# Reshaping a Minibinder for a DUF6894 Domain

The target is a DUF6894 domain-containing protein from Rhizobiaceae, and the sequence shown may be one domain of it.

Target: MARYFFNVHDGISIPDTLGSEHPDLQSARTEAVETIAERLRGALLTKGDVSAWLMNVTDERGFTVIVLSFTAAVQIVDHVNVAGQVPGAL

Starting binder, a minibinder of 86 residues: SPPPIDLDAAEREHAEQERRMREELRRLAERQRRTGARYVALASYELLEADGGVRAGYAPFPGIESREEAIDRVYEFFRDVVRELQ

The structures and the verdicts on binding in these pages are all computed; none comes from an experiment.

## The helices and the first strand

What happens when H14A/R33E/L85I is built into the starting design, which serves as the first reference? In helix 1 of the binder, H14 packs on the target's A52, W53, L54 and S69 and hydrogen-bonds to S69. R33, near the end of that helix, packs on V77 and bonds to the backbone of D78. L85, at the end of helix 2, packs on R29 and V33. The mutant is expected to be a weaker binder, so the reference stays as it is. A14 only grazes L54 and S69, and E33 has just light contact with V77, D78 and H79, while I85 keeps its packing. Alanine is probably too small to replace what histidine does, although the three swaps are not separated.

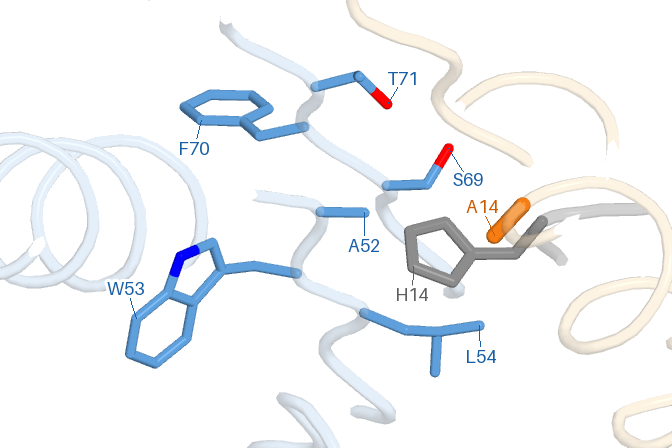
H14A in close-up, old side chain gray and new one orange, with the target's A52, W53, L54, S69, F70 and T71 in blue. These views use one predicted model apiece and draw its polar contacts as dashes; the description keeps to bonds found in a majority of the models.

Can Q32N/V74I improve the fit? Q32 packs on the target's V77 from helix 1, and V74 packs on L44 from helix 2. Predicted binding is unchanged, and a tie is not carried forward. N32 loses most of its hold on V77, while I74 shifts to L40 and A72. Isoleucine is as apolar as valine, so one greasy contact has probably been traded for another.

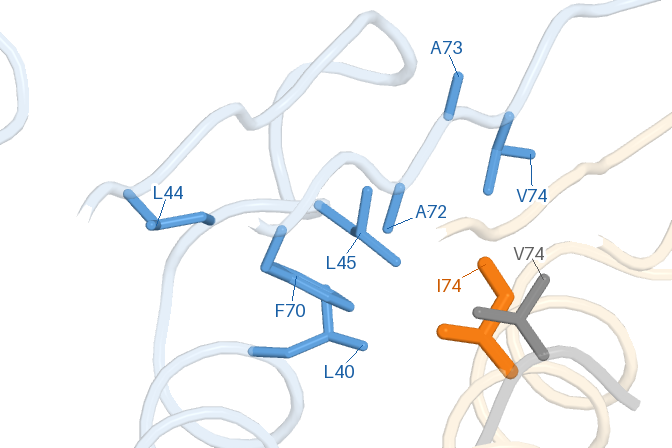
V74I, shown with the target's L40, L44, L45, F70, A72, A73 and V74.

What does Q17M/M21T/L47I do? Q17 in helix 1 has only a light touch on the target's T71, and M21, one turn along, packs on that same residue. L47, in the binder's strand, packs on R29 and L68. The mutant is predicted to strengthen binding, so all three swaps are carried forward into a new reference. M17 now packs on S69 and F70, T21 stays on T71, and I47 covers L68 and F70. More apolar surface against F70 is a likely reason, but the gain belongs to the set, not to any one swap.

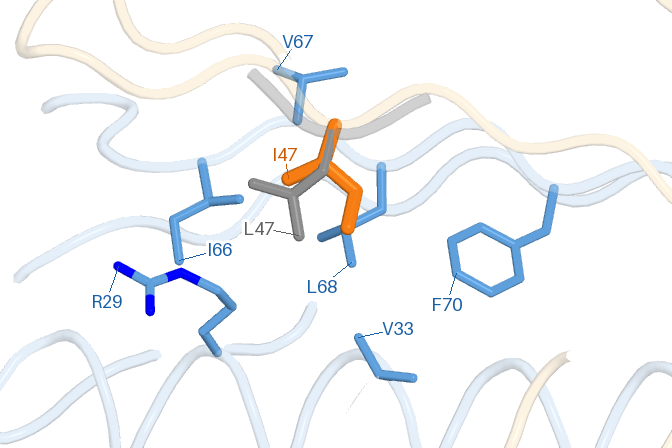
L47I, shown with the target's R29, V33, I66, V67, L68 and F70.

## The strand and the face of helix 2

How does the new reference take A41V/F78M? A41 sits in the strand and packs on the target's V74. F78, in helix 2, packs on A37, L40, F70 and A72. Predicted binding is much weaker. V41 still packs on V74, but M78 keeps only A37 and F70. Methionine lacks the aromatic ring that covers this apolar patch, which is probably part of the loss; V41 may share the blame.

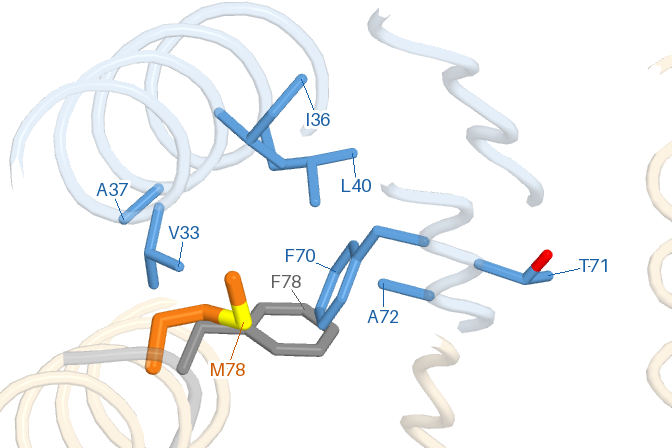
F78M, shown with the target's V33, I36, A37, L40, F70, T71 and A72.

Does the binder need its arginine at the start of helix 2, or will L42F/I47V/R67W do? R67 hydrogen-bonds to the backbone of the target's L44 and G48 and forms a salt bridge with D49. In the strand, L42 pairs backbone to backbone with A73, and I47 packs on L68 and F70. Predicted binding is unchanged, and the reference stands. W67 gives up the polar contacts and packs on V74, F42 keeps its backbone pairing, and V47 holds L68 alone. The polar contacts of R67 may contribute little overall.

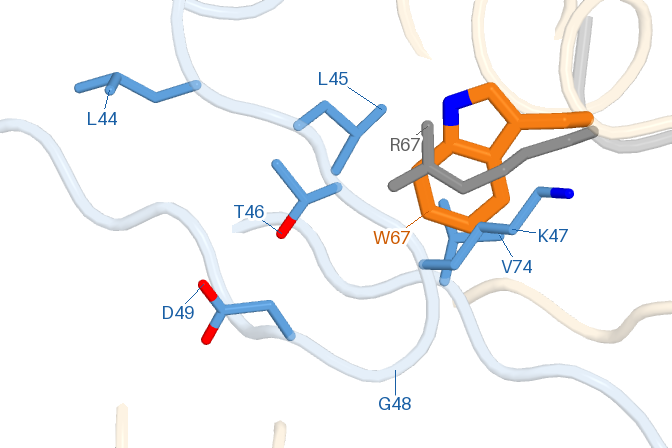
R67W, shown with the target's L44, L45, T46, K47, G48, D49 and V74.

What if three lightly engaged positions get larger side chains, as in A29V/A43M/Q86F? A29 in helix 1 brushes the target's Q75 and V77, A43 in the strand brushes T71 and A72, and Q86, the last residue, lies close to Q26. The mutant is expected to be a far weaker binder. Yet V29 now packs on Q75 and F86 on R29, while M43 touches no more than A43 did. These contacts do not explain the drop, and nothing here shows which swap causes it.

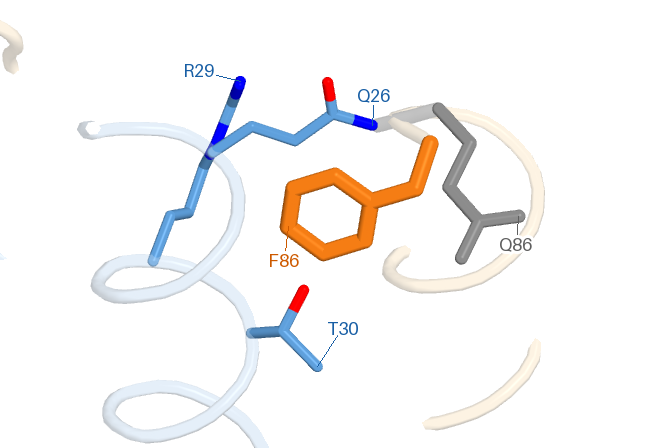
Q86F, shown with the target's Q26, R29 and T30.

Will the binder's front loop accept an aromatic residue, in I5Y/L48V/V74Y? I5 packs on the target's T64, I66 and V67. L48 pairs with V67 through the backbone, and V74 has slight contact with L44 and A72. The modelled interaction gets neither stronger nor weaker. Y5 leaves its old neighbors for N7, H9 and P15, with a hydrogen bond to H9. Y74 packs on L40, L44 and A72, and V48 keeps the pairing. Nearby, L7 loses N56 and H14 loses W53, so gains and losses probably offset each other.

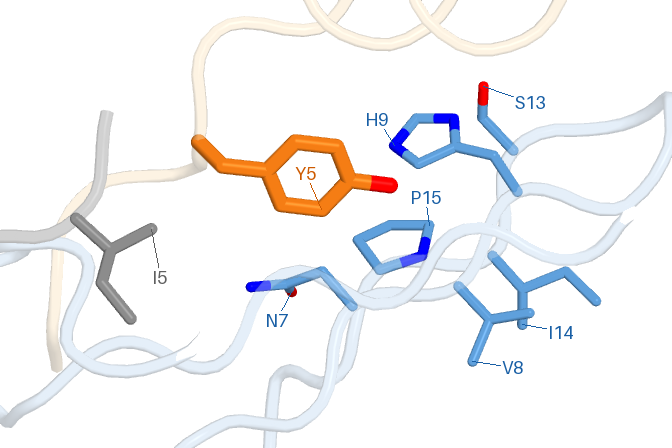
I5Y, with the old binder laid onto the new pose and the target's N7, V8, H9, S13, I14 and P15.

## The strand, its ends and the target's R29

How much charge do the ends of the strand need? R38L/E49Q takes some away. R38, just before the strand, pairs backbone to backbone with the target's V77. E49, near the strand's far end, packs on R29 and I66 and forms a salt bridge with R29. Predicted binding holds level, and neither swap is kept. L38 preserves the pairing, while Q49 keeps its packing and hydrogen-bonds to R29. Glutamine is neutral but still polar, which is probably enough here.

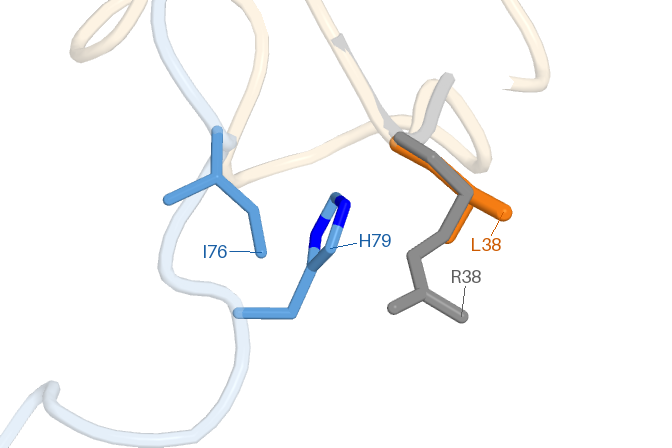
R38L, shown with the target's I76 and H79.

What does a large ring do in mid-strand, as part of A41F/S44N/Q86N? A41 packs on the target's V74, S44 pairs with T71 through the backbone, and Q86 sits lightly against Q26. Predicted binding is reduced. F41 spreads over A72, A73 and V74, N44 keeps its pairing, and N86 gains a hydrogen bond to T30. Meanwhile F78 loses A72 and R79 loses its salt bridge with E34. The bulk of F41 may disturb these neighbors, though the other swaps could contribute.

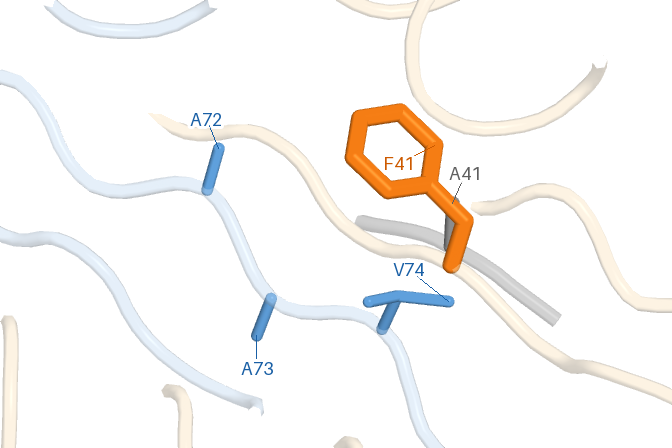
A41F, shown with the target's A72, A73 and V74.

Can phenylalanine stand in for histidine, in H14F/A43K/E46R? H14 packs on the target's A52, W53, L54 and S69 and hydrogen-bonds to S69. A43 brushes T71 and A72, and E46 pairs with S69 through the backbone. The mutant is predicted to weaken binding greatly. F14 packs on the same four residues but has no polar group to bond with S69, a likely part of the cost. K43 brushes only T71 and R46 keeps its pairing, yet neither can be cleared.

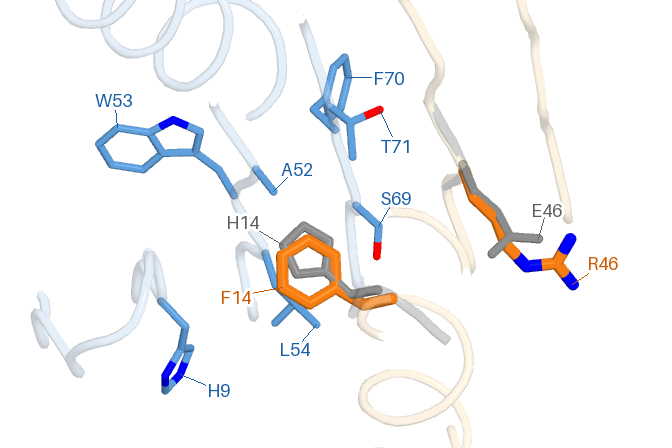
H14F and E46R, shown with the target's H9, A52, W53, L54, S69, F70 and T71.

Is there room for a ring at position 47, in I47F/L85I? I47 packs on the target's L68 and F70, and L85 packs on R29. Predicted binding is far weaker. F47 does reach more of the target, namely R29, V33, L68 and F70, and I85 packs on R29 and V33. But E49 no longer packs on R29, F78 loses A72, and R79 loses its salt bridge with E34. The larger ring probably pushes its neighbors out of place, with I85 as a possible accomplice.

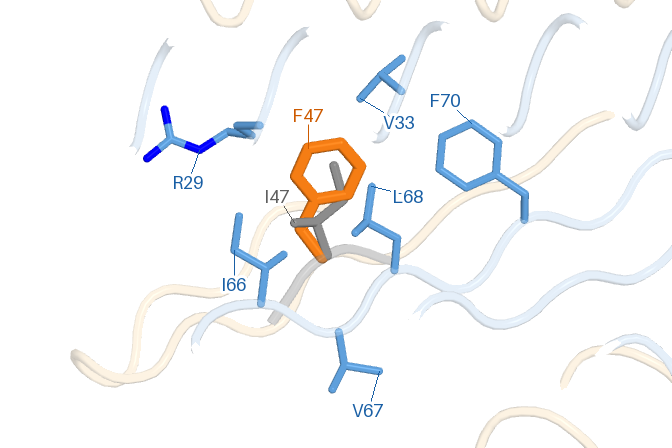
I47F, shown with the target's R29, V33, I66, V67, L68 and F70.

What if two starting residues return while T21 stays, in M17Q/I47L? M17 packs on the target's S69 and F70, and I47 on L68 and F70. The modelled interaction gets weaker. Q17 hydrogen-bonds to S69 but no longer packs there, and L47 covers R29, I66 and L68. Losing the apolar surface of M17 is one likely cause. Taken with the earlier gain, the result suggests that M17, I47 or both are helping.

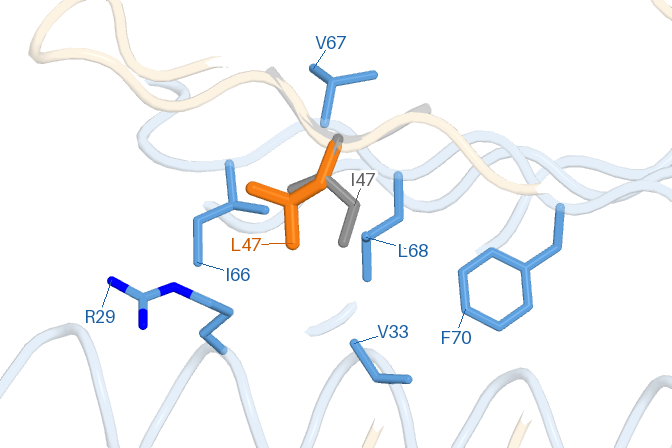
I47L, shown with the target's R29, V33, I66, V67, L68 and F70.

## The turn, the strand and both helices

What becomes of A50M/R67I? A50, in the turn after the strand, pairs with the target's V65 and packs on it. R67 hydrogen-bonds to the backbone of L44 and G48 and forms a salt bridge with D49. Predicted binding is unchanged, so the reference keeps both its residues. M50 holds on to V65 in the same way, and I67 has only a faint touch on V74. Here too, losing the polar contacts of R67 carries no visible penalty.

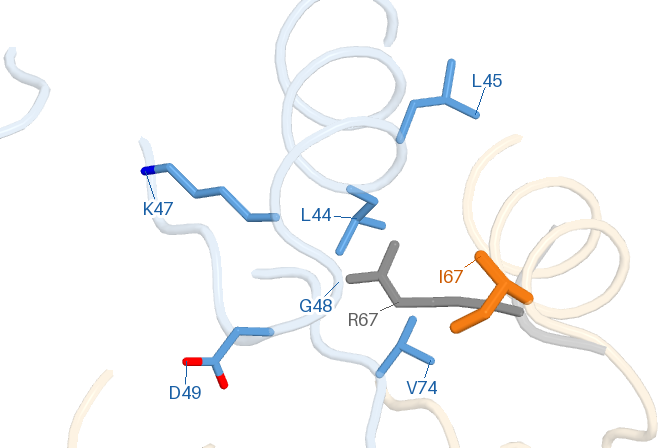
R67I, shown with the target's L44, L45, K47, G48, D49 and V74.

How does the binder fare with M17L/A37E/E49I? M17 packs on the target's S69 and F70. A37, in the loop before the strand, makes a backbone hydrogen bond to H79, and E49 packs on R29 and I66 and forms a salt bridge with R29. The mutant is expected to be a much weaker binder. L17 packs only on T71, E37 merely brushes V77, and I49 packs on L25 and R29. Isoleucine can neither pair its charge with R29 nor hydrogen-bond to it, which probably hurts, but the swaps are not separated.

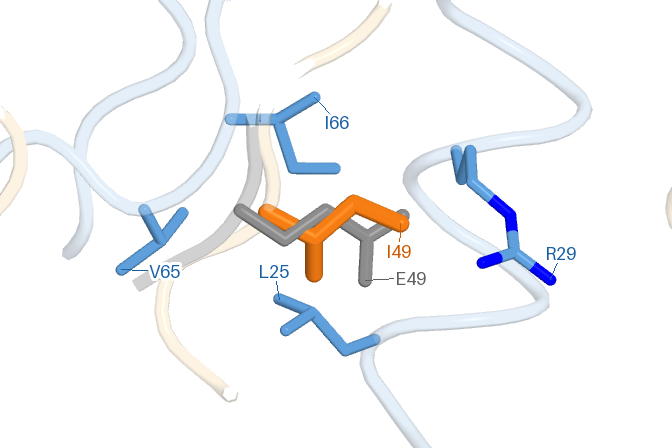
E49I, shown with the target's L25, R29, V65 and I66.

Do the strand's outer positions welcome rings, in V40H/L48W? V40 pairs with the target's Q75 and packs on Q75 and V77, while L48 pairs with V67. Predicted binding is sharply reduced. Both backbone pairings survive, and H40 still packs on V77 but not on Q75. Elsewhere L25 loses V74, and R33 loses its backbone hydrogen bond to H79. These changes look too modest to explain so large a drop.

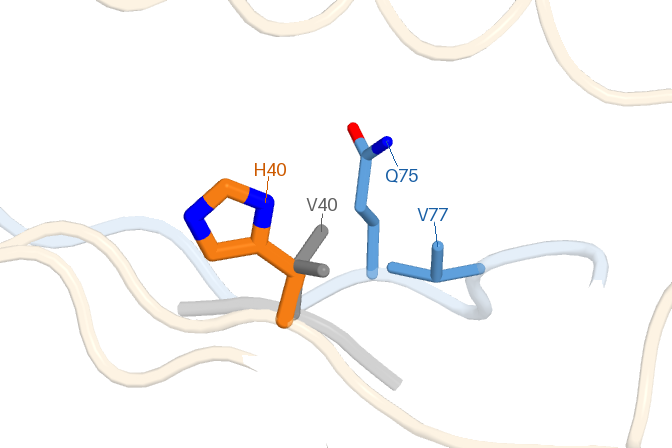
V40H, shown with the target's Q75 and V77.

What does trimming helix 2 do, in L42H/I71V/R79Y? L42 pairs with the target's A73, I71 packs on L44 and L45, and R79 forms a salt bridge with E34. Predicted binding stays where it was, and nothing is carried forward. H42 keeps the pairing, V71 packs on R41, L44 and L45, and Y79 has no steady contact. Valine is only slightly smaller than isoleucine and just as apolar, which probably explains why it fits.

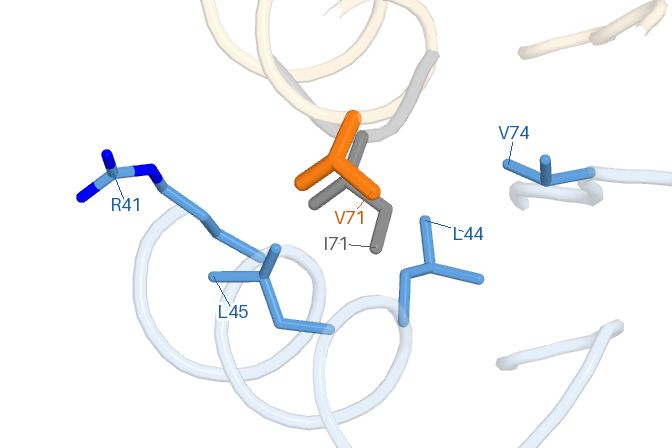
I71V, shown with the target's R41, L44, L45 and V74.

Can asparagine do the work of histidine, in H14N/R22W/Q32F? H14 packs on the target's A52, W53, L54 and S69 and bonds to S69; further along helix 1, R22 packs on V50 and Q32 on V77. The mutant is predicted to weaken binding. N14 keeps the hydrogen bond but packs only on L54, W22 stays on V50, and F32 scarcely meets V77. Asparagine is smaller than histidine, so lost packing is a likely cause, if not the only one.

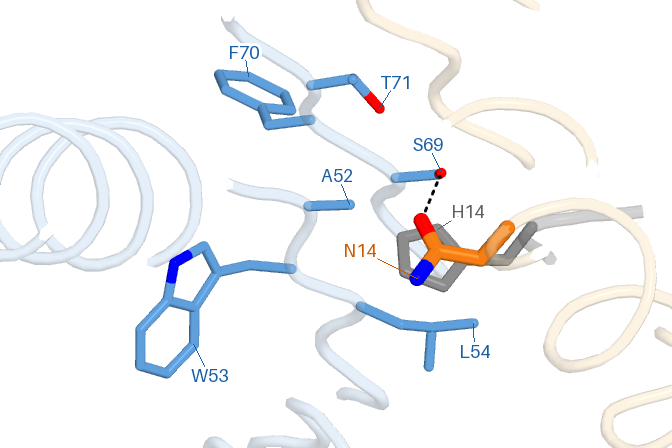
H14N, shown with the target's A52, W53, L54, S69, F70 and T71.

## Helix 1 and the strand together

What if two acidic residues go at once, in E18L/E46K? E18 in helix 1 packs on the target's A52, and E46 in the strand pairs with S69 through the backbone. Predicted binding is improved, and both swaps enter the reference. L18 packs on A52 as before, K46 keeps its pairing, and T21 and S44 now hydrogen-bond to T71. An apolar leucine probably suits A52 better than a charged glutamate. The contacts do not show what K46 adds.

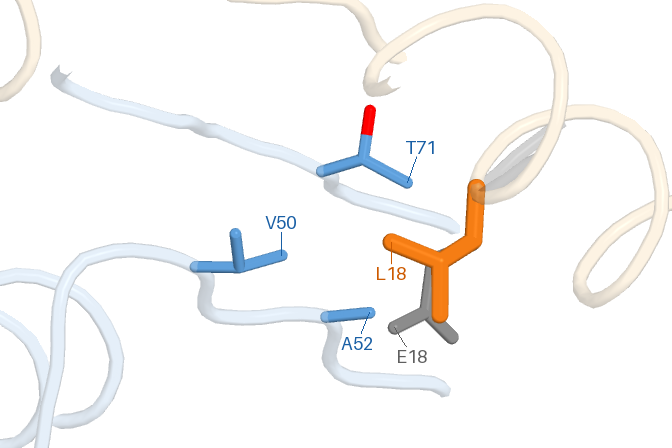
E18L, shown with the target's V50, A52 and T71.

Does the strand's first residue tolerate a charge, in Y39R/I71V? Y39 packs on the target's Q75 and I76, and I71 on R41, L44 and L45. Predicted binding is weaker, so the reference stays. R39 keeps I76 but loses Q75, and V71 keeps all its contacts. I71V also occurs in a mutant that held level, so Y39R is the likelier culprit: its charge probably suits apolar I76 less well than an aromatic ring.

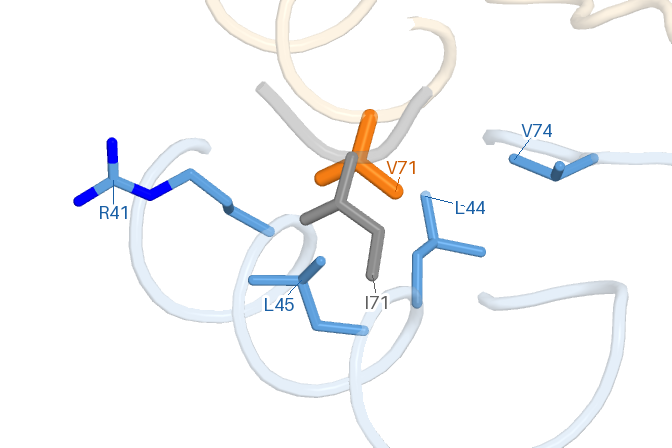
I71V, shown with the target's R41, L44, L45 and V74.

## What this target wants from a binder

The best design overall is the reference that carries Q17M, E18L, M21T, E46K and L47I. It is predicted to bind far more strongly than the starting design.

Final binder: SPPPIDLDAAEREHAEMLRRTREELRRLAERQRRTGARYVALASYKILEADGGVRAGYAPFPGIESREEAIDRVYEFFRDVVRELQ

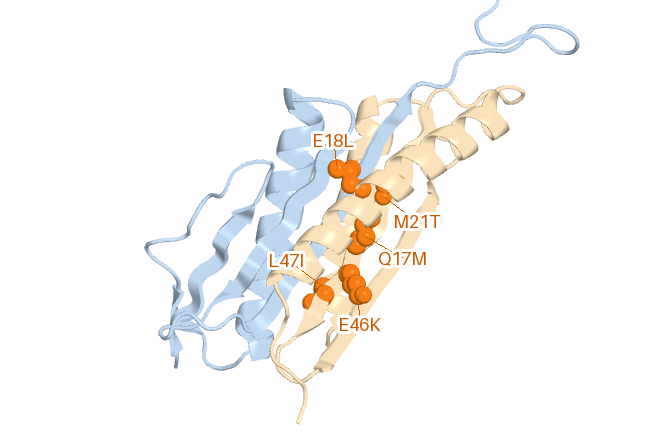
The whole final complex, target pale blue and binder pale orange, with the side chains that differ from the start as orange spheres.

The predictions favor a binder strand that pairs with the target's strand from V65 to V77, flanked by two helices with apolar faces. In helix 1, position 14 wants a side chain that both fills the pocket around A52, W53 and L54 and hydrogen-bonds to S69. Histidine does both; alanine, phenylalanine and asparagine each fall short, always alongside other swaps. Methionine at 17 and leucine at 18 appear in the gains, which suggests apolar side chains there.

In the strand, position 47 favors a modest apolar residue such as isoleucine, with valine holding level in one mutant; phenylalanine is best avoided. Small A41 looks safer than valine or phenylalanine, and Y39 safer than arginine. Position 49 should stay polar to engage R29, by charge or by hydrogen bond. In helix 2, F78 is worth keeping over A37, L40, F70 and A72, and an apolar residue at 71 should face L44 and L45.

Other places are more forgiving. Position 67 tolerates losing its polar contacts, position 74 accepts isoleucine or tyrosine, and position 42 accepts phenylalanine or histidine. Added contacts alone are a poor guide, since several mutants gain them and still fare worse. Because most swaps were tried in groups, these preferences remain provisional.